The target is a UBC core domain-containing protein from Mortierellaceae.

Target sequence: MDNTPAYQKLVAEFRELSQHAPQGVAAGPISEDNYFEWEAVIEGPEGTPYEGGIFPAVLSFPQNYPDAPPSVKFSGQMFHPNIDQEGKMQIPLLQAGKDAWSSTDGVEKVLKEVSYILTHPNLAIAVNKEASNVWSTDRKQFDAVVRTTVRNNLET

Starting minibinder: RVDKDELRRRIRDDPRGRFEALLDNLRYAYQAIVDGDREEAREYIRIAEEFNRPIASLLRGMLERRFQ

Here is the predicted structure of the unmutated complex.
């Protein structure tokens, strides 16, 4: 585990992210003993109902990373078409098929896509039917529910 | 109030929860920003800069937007 290709890549990616990270995100291993579990925070983009929010998430990496992608699970409650009730997020990058994960992808791309999909729900792969329906039919109510969750997103 | 010396020790010395302690630091900085306490927020940002530049950068952006 410690000197596997997956471990070596995760160490290198954390080194890069510690010096240079995408706007509005930060991430790193939960502990020095386990680089296959990371904690991330994603800031809600300005001009969206997520504005002012900080959304913690856990990234879990497979032993054959980067041959397979990590999973992404938000720690707090989220009202979003692509995030289920347990906090697990579905995005095209993390699924099989077109635009799917490539072994040349990395944590930075995952974080960028998570941040992008947060404000650009992908209804084709929705996993929260209530949130998907409200987003499609009543955007004012969708925004109001989201703003309520923003006020409590760091209280865990 | 938060004991910043203890927080700094947790981030530096606790092998089980170093990044978790950095996230606590982020939460404290975020609360200071919300409360409008610019100097308090800057102290937490300085702690973040010692250990994780992405967290510090995120917080600096939030602070700047809060007090424009």
């Amino acid at each position: 585990m410690d000197n596997t290709p997956a471990y070596q890549k995760l160490v290198a990616e954390f080194r890069e992210l510690s010096q240079h990270a995408p706007q509005g995100v930060a991430a790193g291993p939960i502990s020095e003993d386990n680089y296959f579990e990371w904690e991330a925070v994603i800031e809600g983009p300005e001009g969206t109902p997520y504005e002012g929010g900080i959304f913690p998430a856990v990234l879990s990496f497979p032993q054959n990373y980067p041959d397979a992608p990590p999973s992404v699970k938000f720690s707090g409650q989220m009202f979003h078409p692509n995030i289920d009730q347990e906090g697990k997020m579905q995005i095209p990058l993390l699924q099989a098929g077109k635009d799917a994960w490539s072994s040349t992808d990395g944590v930075e791309k995952v974080l960028k896509e998570v941040s992008y999909i947060l404000t650009h729900p992908n209804l084709a792969i929705a996993v929260n039917k209530e949130a998907s329906n409200v987003w499609s039919t009543d955007r004012k109510q969708f925004d109001a529910v989201v703003r309520t969750t923003v006020r409590n997103n760091l209280e865990t | 109030r938060v004991d910043k010396d203890e927080l700094r020790r947790r981030i530096r010395d606790d092998p089980r929860g170093r990044f978790e302690a950095l996230l606590d630091n982020l939460r404290y900085a975020y609360q200071a920003i919300v409360d409008g306490d610019r100097e308090e927020a800057r102290e937490y940002i300085r702690i973040a800069e010692e250990f994780n530049r992405p967290i510090a950068s995120l917080l600096r952006g939030m602070l700047e937007r809060r007090f424009q």

All structures and outcomes here are computed predictions, and none has been tested experimentally.

## Step 1: F19M + P54D

The binder's F19 in helix 2 becomes methionine, and P54 in helix 4 becomes aspartate. Neither has contacts to describe, because the starting design has no reliable placement on the target. The variant ranks worse, so the start remains the running best. Its placement is also uncertain, leaving no contacts to explain the drop.

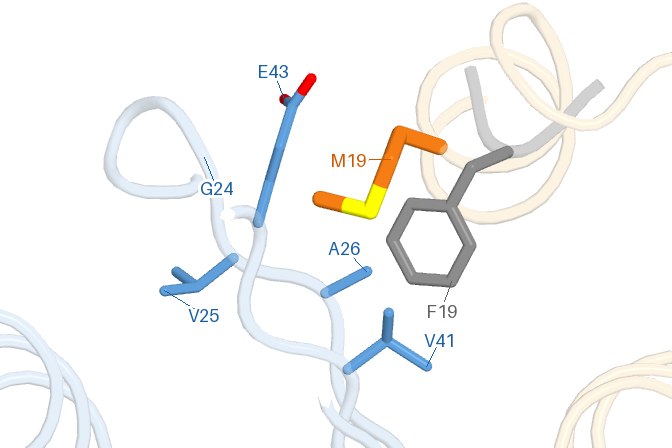
F19M with the old binder laid onto the new pose, showing the old side chain in gray, the new one in orange, and target residues including A26, V41 and E43 in blue. In every panel, a dashed line is a polar contact in that particular model; the text follows the consensus of the predictions, so the two can differ.

## Step 2: L26F + L58F + M62Y

Three binder side chains with no established contacts become aromatic. The design ranks far better and becomes the running best.

It now has a defined site. Binder F26 rests against target I54 and L154, while F58 covers target G24, V25, A26, V41 and E43. Binder Y62 meets target E43, G52 and I54 and hydrogen-bonds to the G52 backbone. Glycine and alanine leave room for a broad ring to lie close to the main chain, which probably explains the fit. The gain belongs to the three substitutions together.

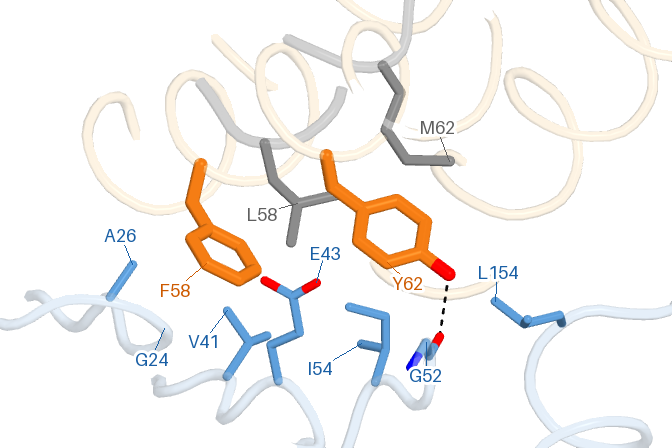
L58F and M62Y near target G24, A26, V41, E43, G52 and I54, with the old binder laid onto the new pose.

## Step 3: N52R + P54W

Binder N52, in a loop, hydrogen-bonds to target E39, and binder P54 sits against target F14. Enlarging both is expected to reduce affinity sharply, and the binder loses its defined position. Arginine could pair with glutamate in principle, but the added bulk may crowd this end of helix 4.

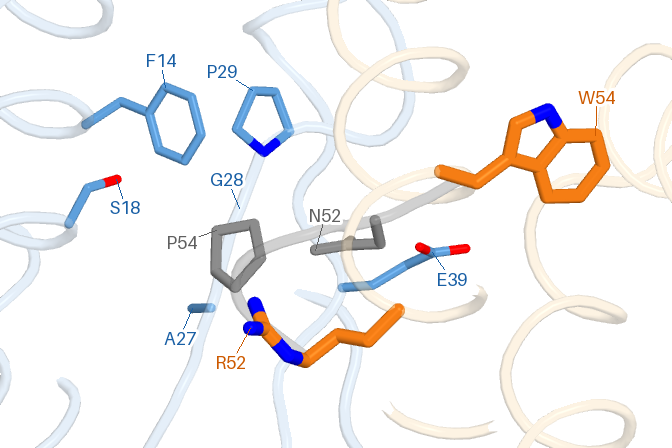
N52R and P54W laid onto the earlier pose, near target F14, A27, G28 and E39.

## Step 4: E64A

Binder E64 lies in helix 4 and makes no consistent contact with the target. Trimming it to alanine ranks far worse, with no dependable docking. The contacts don't explain this result.

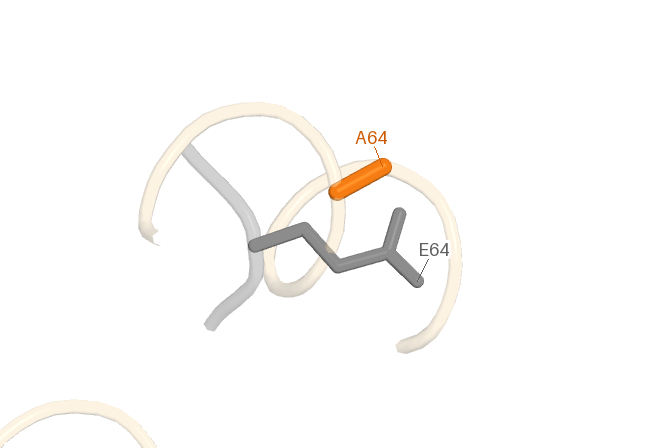
E64A, with no target residue close enough to draw.

## Step 5: F19K + F58R

Two binder rings give way to positive charges: F19, which touches target E39, P56, A57 and V58, and F58, which covers the patch around target A26 and V41. The pair ranks far worse. No reliable complex emerges, plausibly because burying charges against these largely nonpolar surfaces is costly.

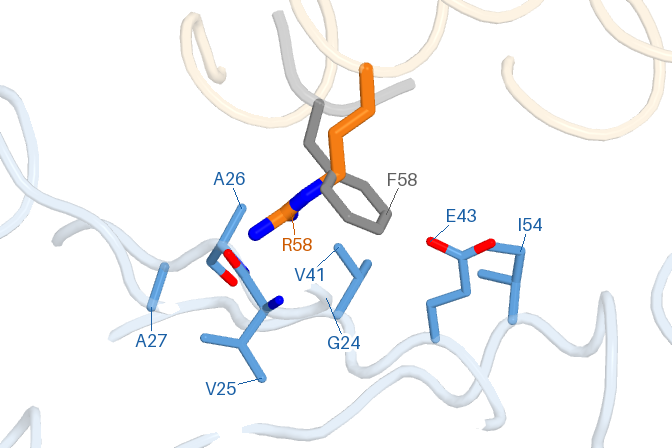
F58R laid onto the earlier pose, beside target G24, V25, A26, V41 and E43.

## Step 6: F19N + I55F

Binder F19, lying against target P56 and its neighbours, becomes small and polar. Binder I55, which touches target E39 and A40, gains a ring. Predicted affinity falls steeply, and the placement becomes uncertain. Lost nonpolar coverage at 19, crowding at 55, or both could be responsible.

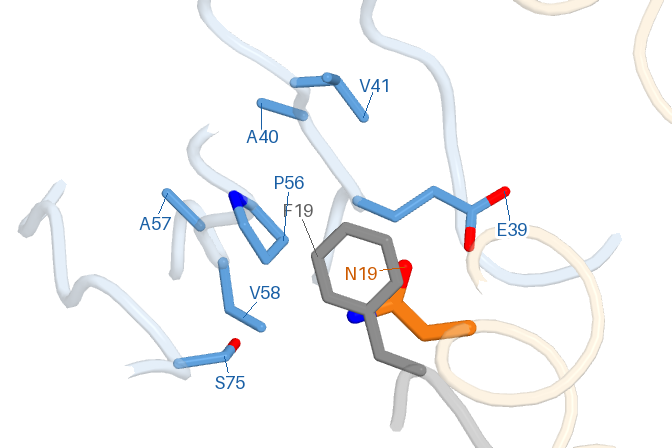
F19N with target E39, V41, P56, A57 and V58.

## Step 7: Y62K

Lysine replaces the binder tyrosine that contacts target E43, G52 and I54. This single substitution ranks far worse and leaves the binder without a settled position. A possible charge pair with target E43 seems a poor trade for a ring that both covers the surface and holds a hydroxyl against the target's G52 backbone.

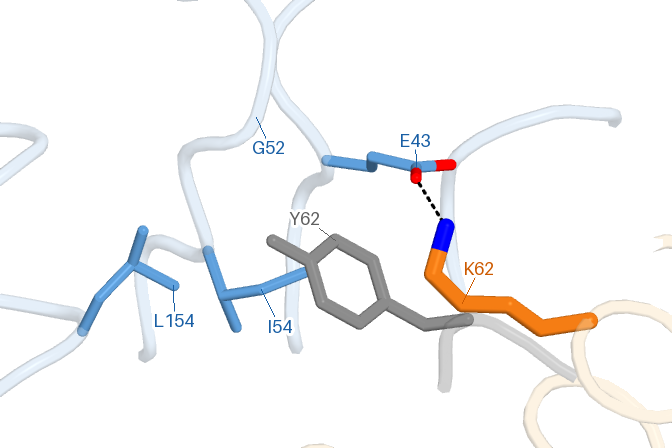
Y62K with target E43, G52, I54 and L154.

## Step 8: N52Y + I55Y + R65K

In the running best, binder N52 hydrogen-bonds to target E39, I55 touches target E39 and A40, and R65 forms a salt bridge with target E43. Changing all three is expected to reduce affinity greatly. The variant cannot be placed reliably. Tyrosines may be too large here, and lysine keeps the charge with less reach than arginine, but the effects can't be separated.

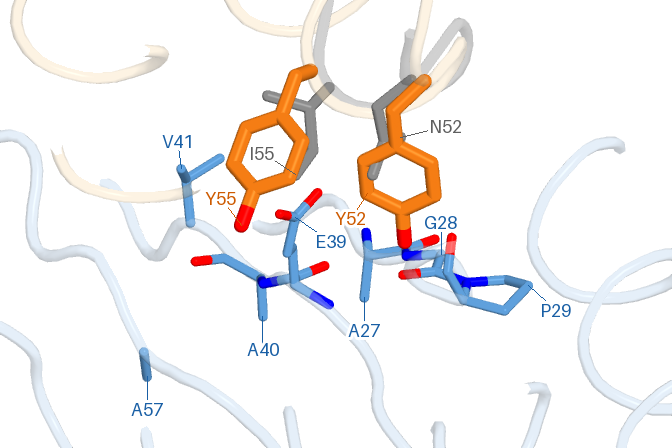
I55Y and N52Y laid onto the earlier pose, near target A27, E39, A40 and V41.

## Step 9: R18N

Binder R18 in helix 2 leans on target I30, hydrogen-bonds to its backbone and forms a salt bridge with target E39. With asparagine there, the design ranks far worse and has no clear binding mode. A short, neutral side chain cannot make the salt bridge and probably cannot span both partners.

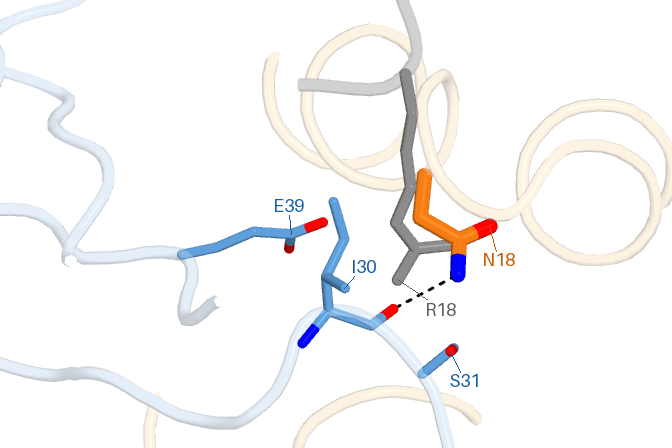
R18N with target I30, S31 and E39.

## Step 10: F51I + I55F + F58M

Binder F51, in the loop, only grazes target I30. Binder I55 contacts target E39 and A40, and F58 covers the patch around target A26. The result is a far worse ranking and an unresolved placement. All three replacements are hydrophobic, which suggests that shape matters as well as nonpolar character.

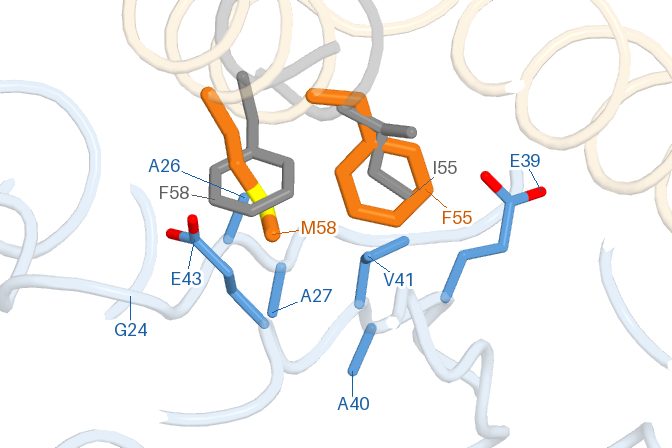
F58M and I55F with target G24, A26, E39, A40 and V41.

## Step 11: F58Q

Binder F58 changes alone, giving up the ring that spans target G24, V25, A26, V41 and E43. Glutamine is expected to reduce affinity severely, and no trustworthy docking remains. This isolates the importance of F58: a flexible polar amide is probably a poor cover for that patch.

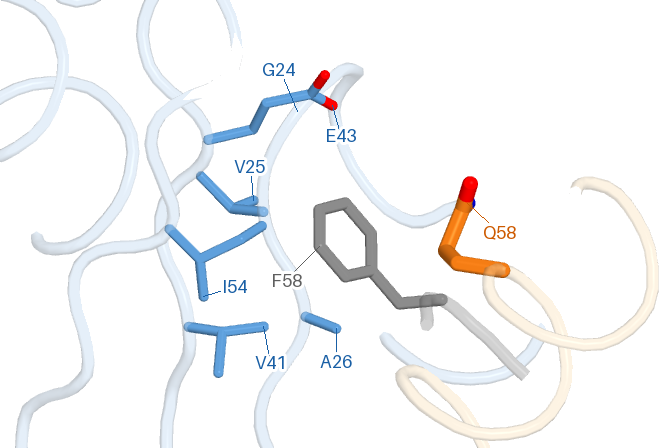
F58Q laid onto the earlier pose, beside target G24, V25, A26, V41 and E43.

## Step 12: R53H

Binder R53 sits in the loop before helix 4, with no lasting target contact. Histidine ranks far better, and it joins the step 2 substitutions in the running best.

Binder H53 only brushes target E39. Elsewhere, binder F19 loses contact with target V58, Y28 with target T156, and N52 gives up its hydrogen bond to target E39. These changes don't account for so large a gain. An effect on loop shape or local charge is possible.

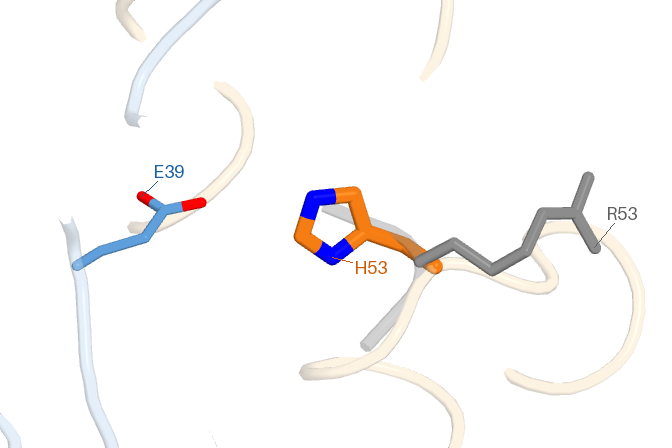
R53H with target E39.

## Step 13: Q31R + F58R

Arginine replaces both binder Q31, which lightly touches target E155, and F58, whose patch now includes target I54. The variant ranks far worse.

This time the new contacts can be read. Binder R31 finds no steady partner. Binder R58 hydrogen-bonds to the backbones of target P22 and V25 and still touches target A26, but no longer covers target G24, V41, E43 or I54. The new hydrogen bonds apparently don't repay the lost packing, though Q31R may contribute too.

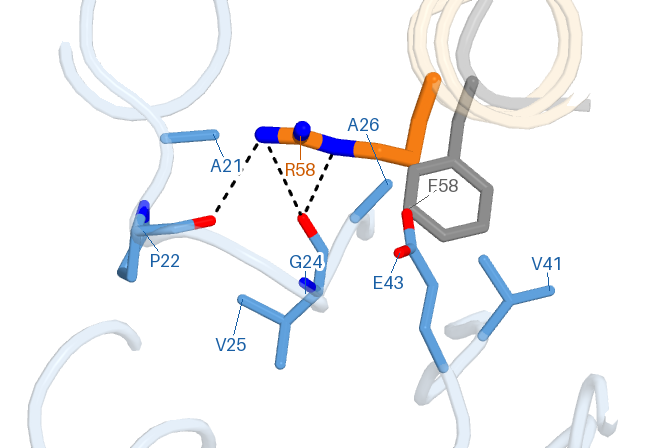
F58R with target P22, G24, V25, A26 and V41.

## Step 14: P15M + F19Y + P54M

Binder P15 skims target I30 and S31, F19 lies on target E39, V41 and P56, and P54 meets target F14. A large loss of affinity is predicted, and the binder's position becomes unclear. Removing two prolines may alter the starts of their helices, while the tyrosine hydroxyl may lack a partner.

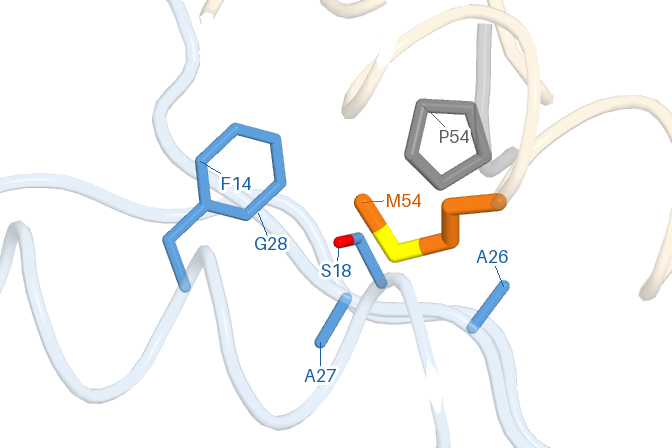
P54M with target F14, S18, A26, A27 and G28.

## Step 15: F19Y + F58R

Binder F19, against target E39, V41 and P56, gains a hydroxyl, while F58, over target A26 and its neighbours, becomes arginine. This ranks far worse and yields no convincing placement. It resembles the other F58R variants, so it says little about whether tyrosine alone would be tolerated at 19.

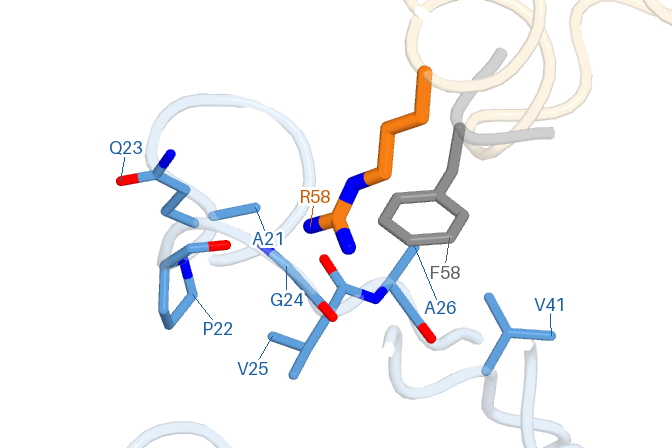
F58R laid onto the earlier pose, near target P22, G24, V25, A26 and V41.

## Step 16: Y30R

Binder Y30 in helix 2 rests on target L154. Arginine leaves the ranking about the same, and the running best keeps tyrosine. Binder R30 still touches that leucine, although binder I55 loses contact with target A40. Arginine's hydrocarbon stem can probably stand in for the ring here, with its charge facing solvent.

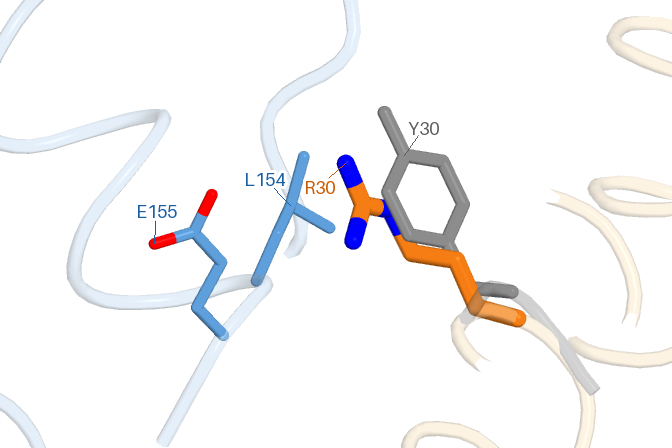
Y30R with target L154 and E155.

## Step 17: N52D + E64A

Neither binder N52 nor E64 has a persistent target contact in the running best. Together, the substitutions are expected to enhance affinity, and both are carried forward.

Neither new residue makes a steady contact either, but binder R27 now packs against target L154, and Y28 regains target T156. That suggests an indirect adjustment in how the binder sits. E64A alone ranks far worse in step 4, so its effect seems to depend on context, here D52, H53 or both.

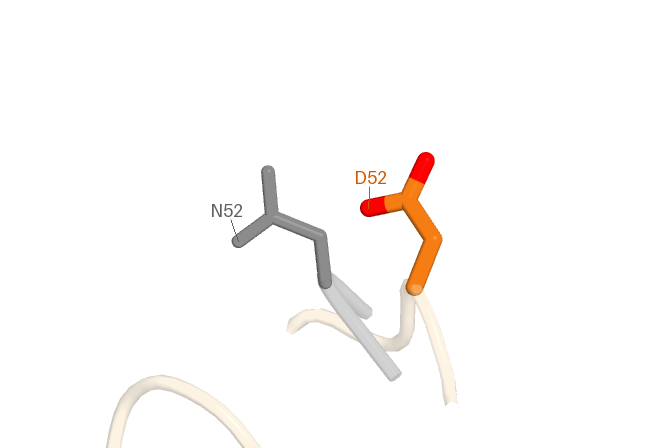
N52D, with no target residue near enough to show.

## Step 18: F19K + P54M

Lysine replaces binder F19 against target E39, V41 and P56, and methionine replaces binder P54 against target F14. The design ranks far worse, with no well-defined complex. Both positions again appear in an unfavorable combination, consistent with a preference for the original ring and proline, but neither is tested alone.

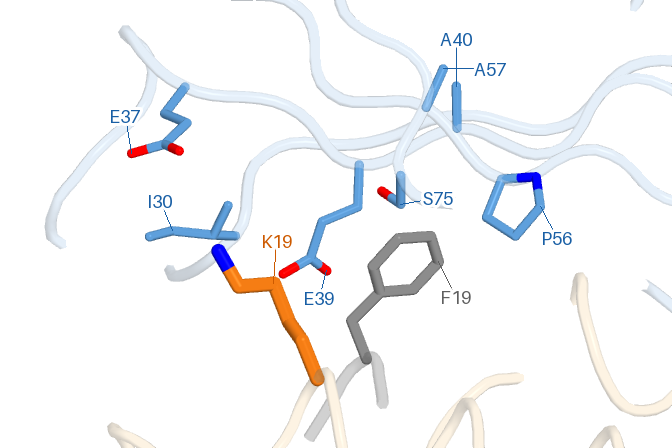
F19K laid onto the earlier pose, near target E37, E39, P56 and A57.

## Step 19: R16L + Y30M

Binder R16 makes glancing contact with target I30, and Y30 touches target L154. Making both nonpolar is expected to reduce affinity substantially, and the docking becomes unreliable. Since position 30 tolerates arginine, losing the ring is unlikely to be the whole explanation. Losing the charge at 16 may matter, but the contacts don't settle it.

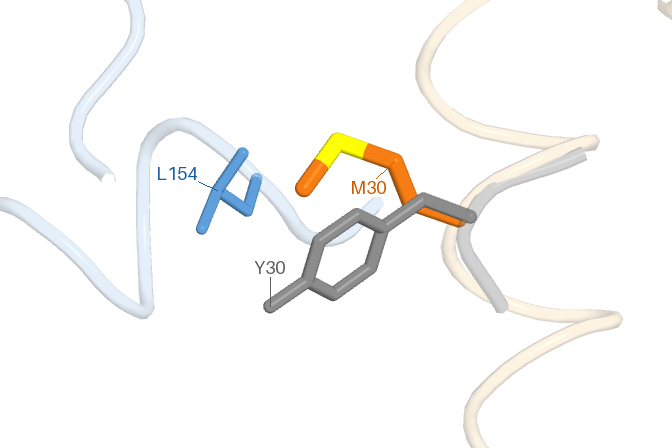
Y30M laid onto the earlier pose, beside target L154.

## The final design and what the predictions favor

The overall best comes from step 17 and carries L26F + N52D + R53H + L58F + M62Y + E64A. It ranks far better than the start and has a confidently predicted interface.

Final sequence: RVDKDELRRRIRDDPRGRFEALLDNFRYAYQAIVDGDREEAREYIRIAEEFDHPIASFLRGYLARRFQ

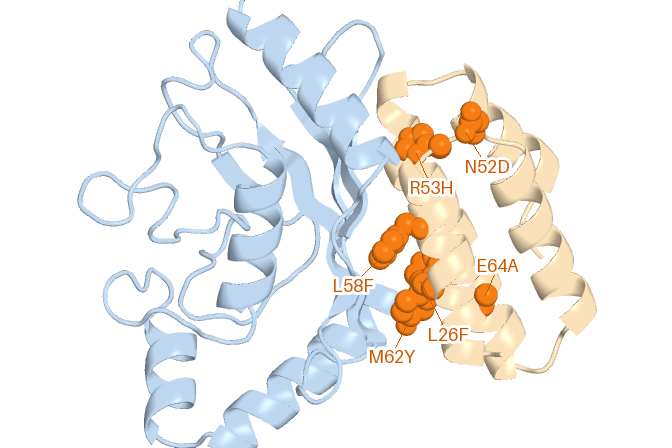
The whole final complex, with the target in pale blue, the binder in pale orange and the side chains that differ from the start as orange spheres.

The predictions favor aromatic rings on binder helix 4, laid across the target's strands and adjoining glycines. F58 covers target G24 to A26, V41 and E43, and Y62 combines packing with a hydrogen bond to the target's G52 backbone. Single substitutions support both. Around them, the binder keeps a compact P54 against target F14, a branched I55 against target A26 and E39 to V41, L59 against target I54, and a positive R65 paired with target E43. Evidence for these comes only from contacts or combined substitutions.

On helix 2, the favored design puts nonpolar F19 and L23 against target P56, and F26 against target I54 and L154. Binder R27, Y28 and Y30 engage the target's C-terminal stretch, with R27 hydrogen-bonding to the backbone of target N153 and position 30 also accepting arginine. Binder R18 looks worth keeping given step 9, although it is not among the final contacts. In the loop, H53 is favored, as is D52 when paired with A64, despite little direct contact.

The predictions argue against polar or charged replacements for the rings at binder positions 58 and 62. With less certainty, because those changes come in combinations, they also disfavor replacing F19 or P54 and putting a bulky aromatic at 55. The target's E39 and E43 may seem to invite positive charges, but every variant that trades the ring at 19, 58 or 62 for lysine or arginine ranks far worse.